Scientist: The target is a cyanobacterial endonuclease of the Uma2 family, possibly just one domain of it, and the binder is a nanobody, numbered sequentially rather than by an antibody scheme.

Target: MVVEVVSTNWDDDYYTKQGKYEGIGIPEYWVVDYLGLGAKKFTGNPKQPTISIYQLIDGEYQVTQFRSSDRILSATFPELNLTAEQIFQAGGLPT

Starting nanobody: QVQLQESGGGLVQPGGSLRLSCAASGTSSSLIFMGWYRQAPGKERELVASILLFSLPRYAESVEGRFTISRDNVKNTLYLQMNSLKPEDTAMYYCRDFNTDSWGQGTQVTVSS

Predicted starting complex, target first:
Amino acid sequence: MVVEVVSTNWDDDYYTKQGKYEGIGIPEYWVVDYLGLGAKKFTGNPKQPTISIYQLIDGEYQVTQFRSSDRILSATFPELNLTAEQIFQAGGLPT
Amino acid sequence: QVQLQESGGGLVQPGGSLRLSCAASGTSSSLIFMGWYRQAPGKERELVASILLFSLPRYAESVEGRFTISRDNVKNTLYLQMNSLKPEDTAMYYCRDFNTDSWGQGTQVTVSS
């Protein structure tokens, strides 16, 4: 499993690294966009902090996006009981 | 479900260092998201550092560059390395497991001139 935090070079996380990790078969990939820096297709309209979780299904990533009070769903950690905003708040950022 | 025990607090001079430990028991798989809080006398408890899994540390602005959060999954232990300590860092320090909302009993850090 891999986790990346988005910076100003967000296309690297959503495109380049996503394709790389998919290609080597990483089962689950998280993109944690604390500031909503990615394009609207990744961070919503209006843009907001977003956690994107890519799950490898039949050799291809399928993405689910979590925002605000959405409860995080992870195949790797089925015991996870946290919302997206709880993760962002504990990172010291407003949600 | 998870039991947390802090240690490593003590009395230190300004500019000194301490390493806090938080030993976790009861489950090893629920340590997904953990943090360190502190509470000075007469103040509210504040988040100082957090770590998501083993790769995403985050820090309060007041401690960034001086404190380092880390964890050892083999020992089920969370650490806080505190360097360049200041009198305003004096507080009771607590570890928390966010997933279960579990807290330790705390360890006292006192930075005195």

How does the starting design sit?

Colleague: The structures and binding changes here are a model's predictions, not observations. The interface is largely hydrophobic. In the binder's CDR1, I32 rests against target F77, E79 and L80, and F33 against L82, I87 and A90. From CDR2, L52 meets target W30, L53 meets M1, V3 and F77, and L56 covers the strand residues V3 and V5.

Binder R58 lies along target Y34, G91 and L93, hydrogen-bonding to the G91 backbone. Target A90 is surrounded by binder L47, F98 and S50, which bonds to its backbone. In CDR3, N99 touches target L80 and hydrogen-bonds to the backbone of E79 and N81.

Scientist: What does F98→V do in CDR3?

Colleague: It is predicted to be neutral. The ring touched target A90, whereas valine meets G91 and the binder shifts. Binder F33 and Y37 pick up contacts around target G91 and L93 while R58 loses its own there, apparently an even trade. The starting design remains the baseline, the best so far.

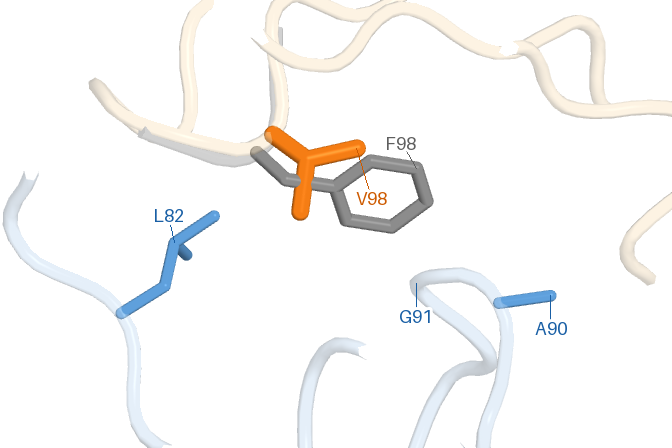
F98→V beside target L82, A90 and G91, with the old side chain gray, the new one orange and target residues blue. Dashes in these pictures mark polar contacts in a single prediction; the text follows the consensus of the predictions, so the two can differ.

Scientist: And S30→T in CDR1?

Colleague: No real change is predicted. Serine only grazed target E79; threonine hydrogen-bonds to it and leans on F77. These additions seem to count for little, and the baseline stays.

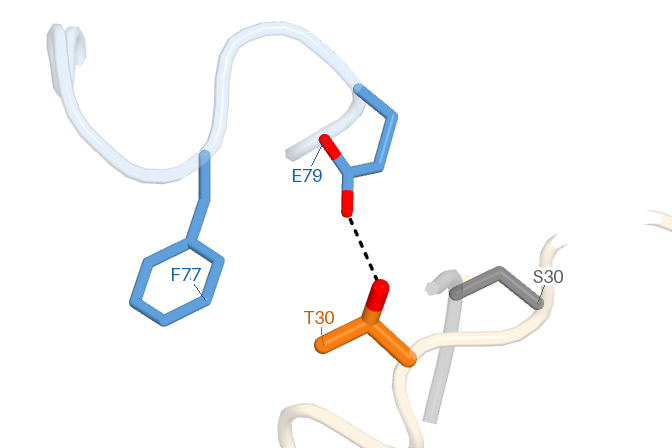
S30→T with target F77 and E79.

Scientist: Suppose S30→R comes with R58→K in CDR2.

Colleague: That mutant is computed to be neutral and is not kept. The new arginine forms a salt bridge with target E79, bonds to the T76 backbone and touches F77. Lysine keeps target Y34 and G91 but loses L93 and the backbone hydrogen bond. Gain and loss may cancel, or both may be minor.

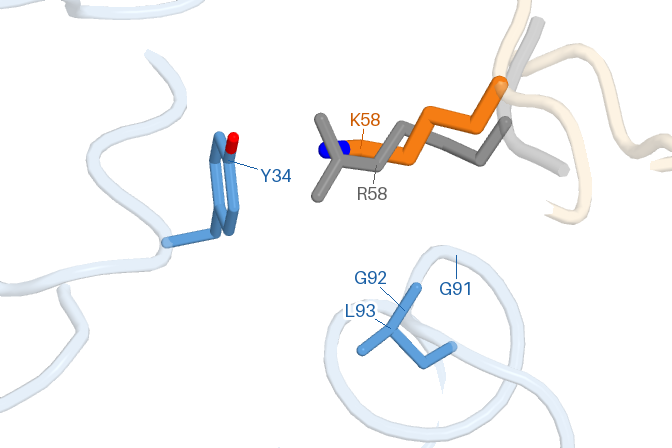
R58→K with target Y34, G91, G92 and L93.

Scientist: What about R58→L with N99→Q in CDR3?

Colleague: The predicted effect is strongly negative. The model cannot place this binder reliably, so there are no new contacts to read. Leucine cannot make arginine's hydrogen bond to target G91, and glutamine's extra carbon may move the amide out of register with the E79 and N81 backbone. Either could be responsible.

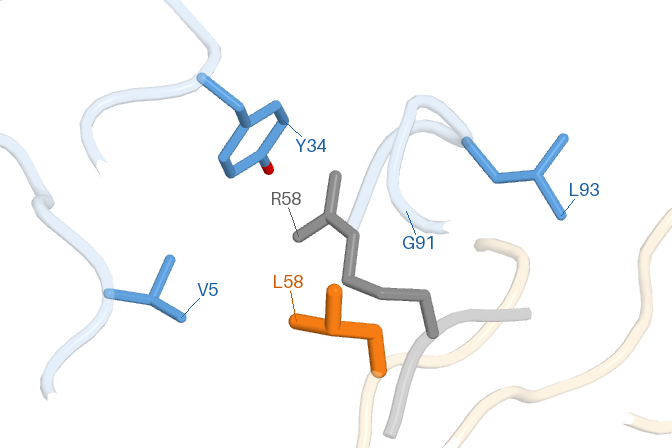
R58→L with target V5, Y34, G91 and L93.

Scientist: How does L56→W fare in CDR2?

Colleague: It is predicted to be beneficial and becomes the baseline. Leucine covered target V3 and V5; tryptophan spans V5, V32, Y34 and I87, leaving V3 to binder S55. Binder R58 leaves Y34 and moves its hydrogen bond from target G91 to the I87 backbone, while S50 loses its bond to A90. The broad indole probably buries this hydrophobic patch more completely.

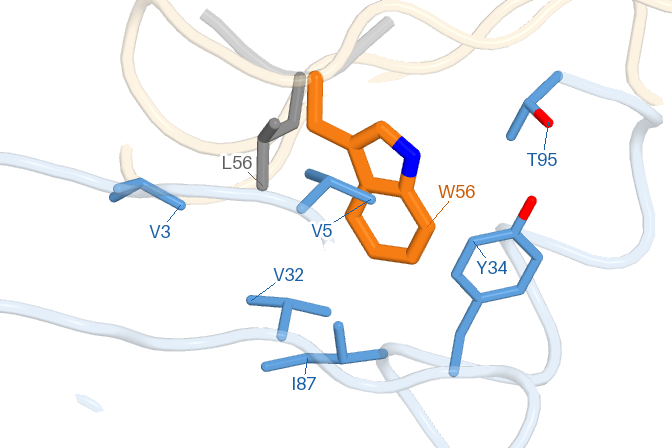
L56→W with target V3, V5, V32, Y34, I87 and T95.

Scientist: With that in place, what does I32→V do in CDR1?

Colleague: The prediction is neutral, so isoleucine stays. Valine, a methyl group shorter, loses target E79 but still reaches F77 and L80, which suggests the hydrophobic contacts are the ones that matter.

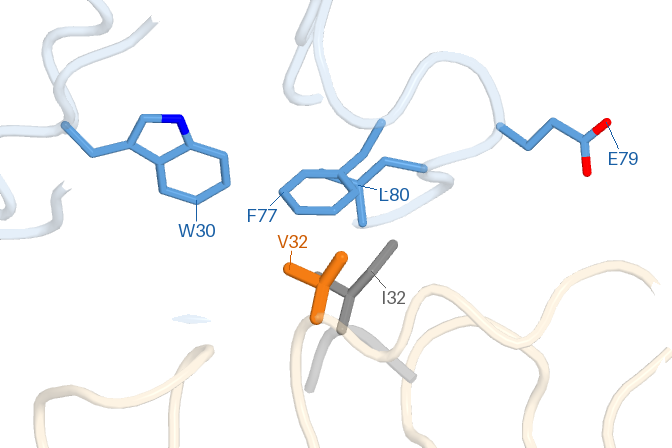
Binder I32→V with target W30, F77, E79 and L80.

Scientist: And S30→P, in the same loop?

Colleague: It is computed to make little difference. Proline touches target F77, as serine does in this baseline. Binder I32 gains target W30 and N99 gains L82, without evident benefit. The position looks tolerant, and serine is retained.

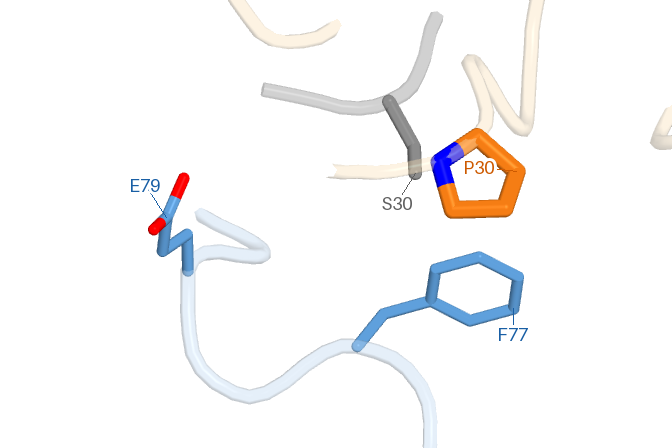
S30→P with target F77 and E79.

Scientist: Take S29→V in CDR1 together with R58→G.

Colleague: The pair is predicted to be deleterious. Neither residue at 29 has a lasting contact with the target. Arginine bonded to the target's I87 backbone and lay against A90 and L93, while glycine only brushes L93 and T95. The binder shifts, with F33 leaving target A90 for W30 and L80, and L52 losing W30. Removing arginine is the likelier cause, though it isn't isolated.

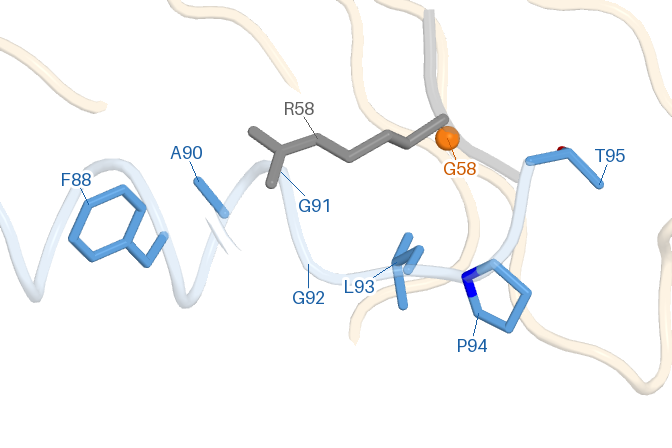
R58→G with target F88, A90, G91, G92, L93, P94 and T95.

Scientist: What happens with F98→P?

Colleague: This substitution is computed to be unfavorable. Phenylalanine now lies against target L82 and A90, but proline hardly reaches L82. Binder L53 also loses target F77, although I32 gains W30 and L52 gains V3. Since valine was tolerated here, size alone is a poor explanation; proline's rigid backbone may disturb CDR3.

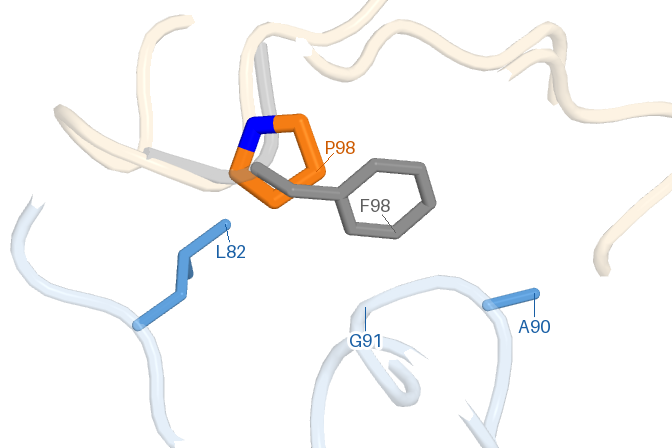
F98→P with target L82, A90 and G91.

Scientist: And next door, N99→Y?

Colleague: That is predicted to be strongly deleterious, and no dependable binding arrangement emerges. Asparagine's small amide bonded to the backbone of target E79 and N81. A bulky phenol probably cannot fit against that loop or reproduce the bonding.

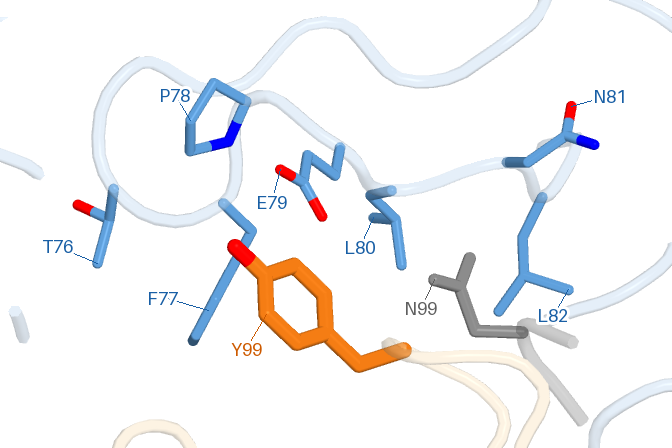
N99→Y with the target loop from T76 to L82.

Scientist: What does F98→V do now that the baseline carries W56?

Colleague: Here the predicted effect is positive, and valine is carried forward. It exchanges phenylalanine's contacts with target L82 and A90 for G91. Binder F33 also reaches G91, and framework Y37 and R45 meet target L93, while L47 loses L93, L52 loses W30 and S55 loses V3.

On the starting design, this substitution cost R58 its bond to target G91. With W56 present, R58 has already moved to I87, so the gains may now come more cheaply.

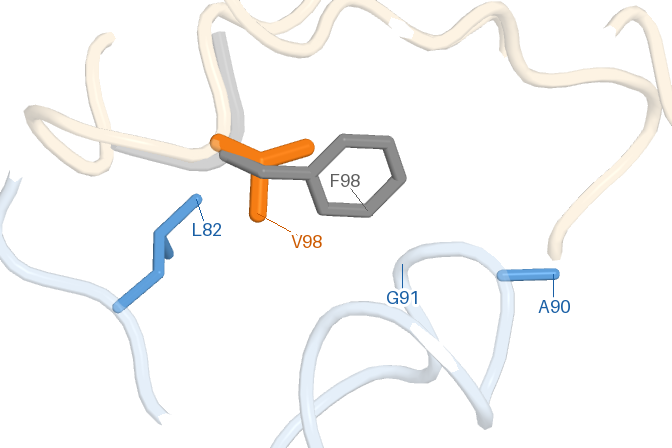
F98→V in the W56 background, with target L82, A90 and G91.

Scientist: How about F54→E in CDR2 with T100→S in CDR3?

Colleague: Together they are computed to be favorable, and both join the baseline. Neither position touches the target consistently, before or after. Binder L52 regains target W30 and S55 regains V3, so the effect may be indirect, through how the loops sit. The contacts don't say why, or which substitution is responsible.

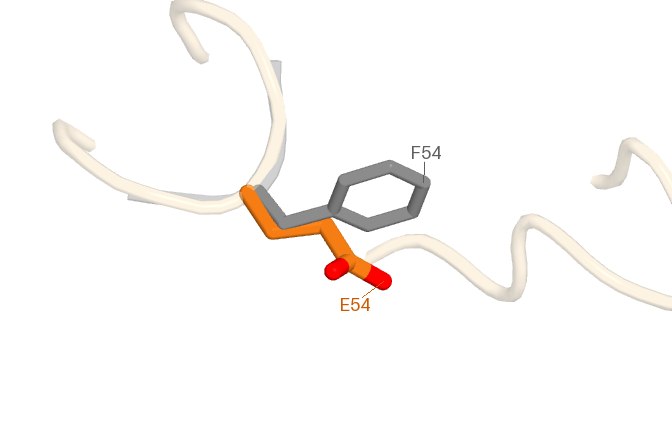
F54→E, with no target residue near enough to be drawn.

Scientist: What about F33→R in CDR1?

Colleague: A strongly negative effect is predicted, with no trustworthy placement of the binder. Phenylalanine sat against target L82, I87, A90 and G91. Arginine would presumably bury a charge in that nonpolar patch without an acidic partner.

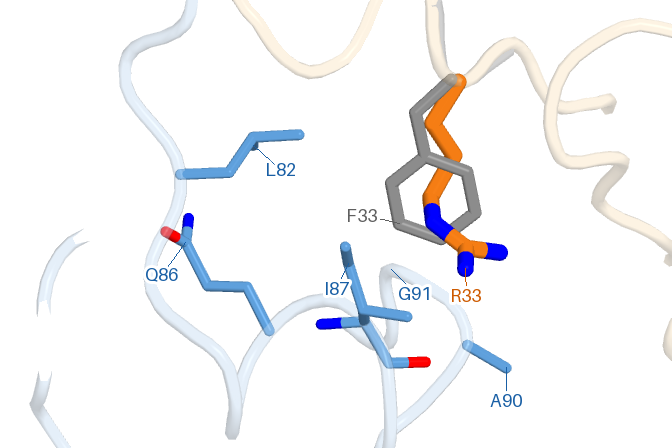
F33→R laid onto the earlier design's pose, with target L82, Q86, I87, A90 and G91.

Scientist: And L52→Y in CDR2?

Colleague: It is computed to be very unfavorable, and the model settles on no convincing complex. Leucine fitted against target W30 and I87. Tyrosine is probably too large for that space, and its hydroxyl may lack a partner.

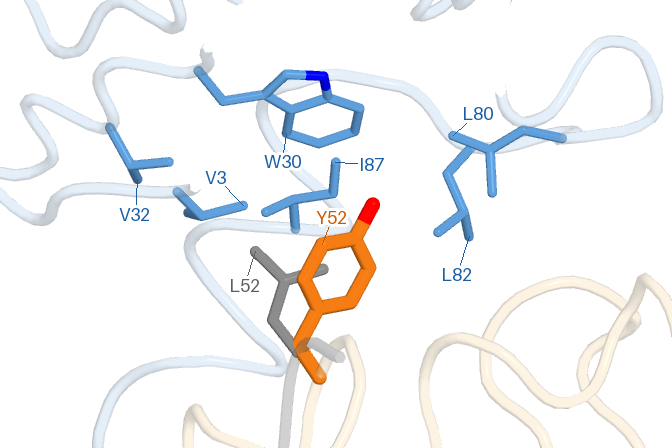
L52→Y with target V3, W30, V32, L80, L82 and I87.

Scientist: What if L52→Y is paired with I32→V?

Colleague: That mutant is also predicted to be strongly deleterious, again without a reliable structure. Binder I32 touched target F77 and L80, and shortening it evidently doesn't rescue the tyrosine. Since I32→V was neutral on an earlier baseline and L52→Y does this much damage alone, tyrosine is the probable cause.

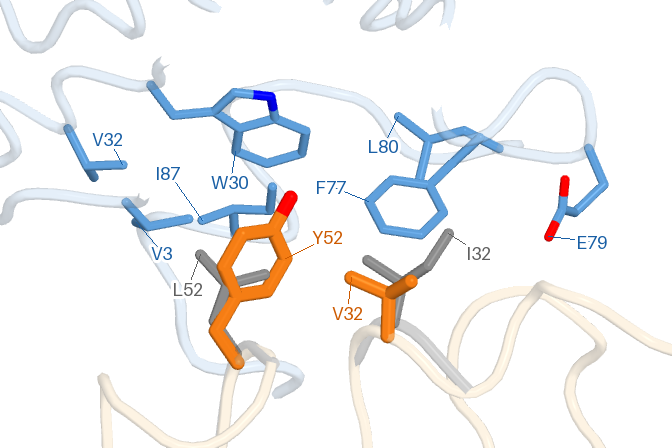
Binder L52→Y and I32→V laid onto the earlier design's pose, with target V3, W30, V32, F77, E79, L80 and I87.

Scientist: Now take W56→I with R58→M, both in CDR2.

Colleague: The predicted effect is negative and large. Tryptophan covered target V5, V32 and Y34, whereas isoleucine scarcely meets V5. Arginine bonded to the backbone of target I87 and F88; methionine cannot, and turns to V5. The binder shifts, and Y37 loses target L93 and trades a hydrogen bond with G91 for one with A90. Both substitutions plausibly contribute.

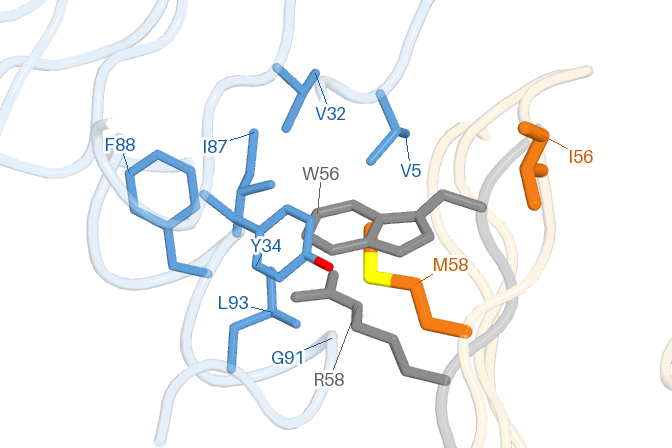
W56→I and R58→M with target V5, V32, Y34, I87, F88, G91 and L93.

Scientist: And R58→Y with V98→F?

Colleague: This pair is computed to be strongly unfavorable. Tyrosine lies against target G91 and G92, without arginine's bonds to I87 and F88. Valine only grazed target L82 and G91, and phenylalanine returns to L82 and A90. Yet binder F33 and Y37 lose target G91, and Y37 loses L93. Undoing the earlier valine gain probably explains some of the drop, and losing arginine may add to it.

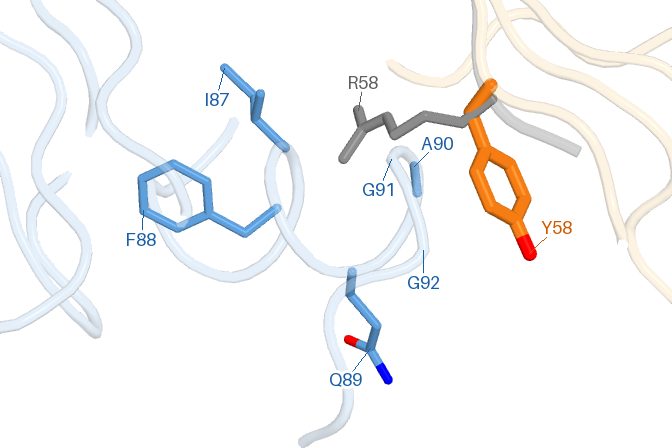
R58→Y with target I87, F88, Q89, A90, G91 and G92.

Scientist: What does I32→Y with N99→K do?

Colleague: It is predicted to be severely deleterious, leaving no credible bound structure. Tyrosine may crowd target F77 and L80, where isoleucine fitted, and lysine lacks the amide that bonded to the E79 and N81 backbone. Their shares can't be separated.

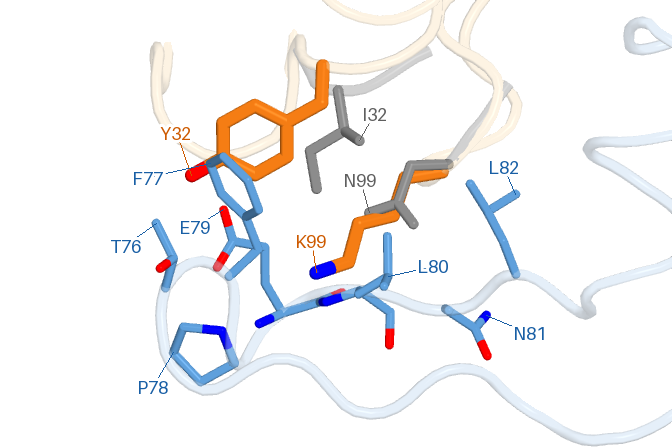
I32→Y and N99→K laid onto the earlier design's pose, with the target loop from T76 to L82.

Scientist: Which design comes out best overall?

Colleague: The one carrying F54→E, L56→W, F98→V and T100→S. It is predicted to bind far better than the start, with a confidently modelled interface.

Its sequence is: QVQLQESGGGLVQPGGSLRLSCAASGTSSSLIFMGWYRQAPGKERELVASILLESWPRYAESVEGRFTISRDNVKNTLYLQMNSLKPEDTAMYYCRDVNSDSWGQGTQVTVSS

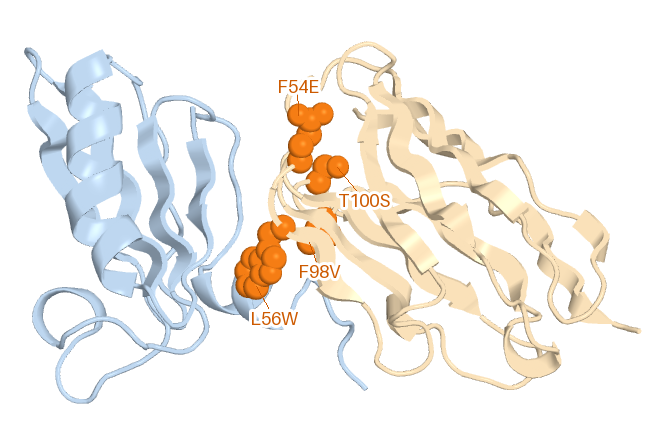
The whole final complex, with the target pale blue, the binder pale orange and side chains that differ from the start as orange spheres.

Scientist: So what does this target want from a binder?

Colleague: The predictions favor well-fitted hydrophobic side chains, with polar ones that reach the target's backbone. That means a broad aromatic at binder 56 over target V5, V32 and Y34, phenylalanine at 33 against L82, I87 and A90, leucine at 52 beside W30, and isoleucine or valine at 32 against F77 and L80. With W56 present, they favor valine at 98, which appears to let the framework engage target G91 and L93.

They also favor keeping N99 for the backbone of target E79 and N81, and R58 for that of I87 and F88. Arginine is never replaced alone, so its case is less certain, and lysine is tolerated in one pairing. Binder position 30 accepts varied side chains without predicted gain, while E54 and S100 are supported only as a pair.

The things to avoid are a positive charge at 33, tyrosine at 52 or 99, proline at 98 and, more tentatively, any other replacement of N99 or an uncharged residue at 58.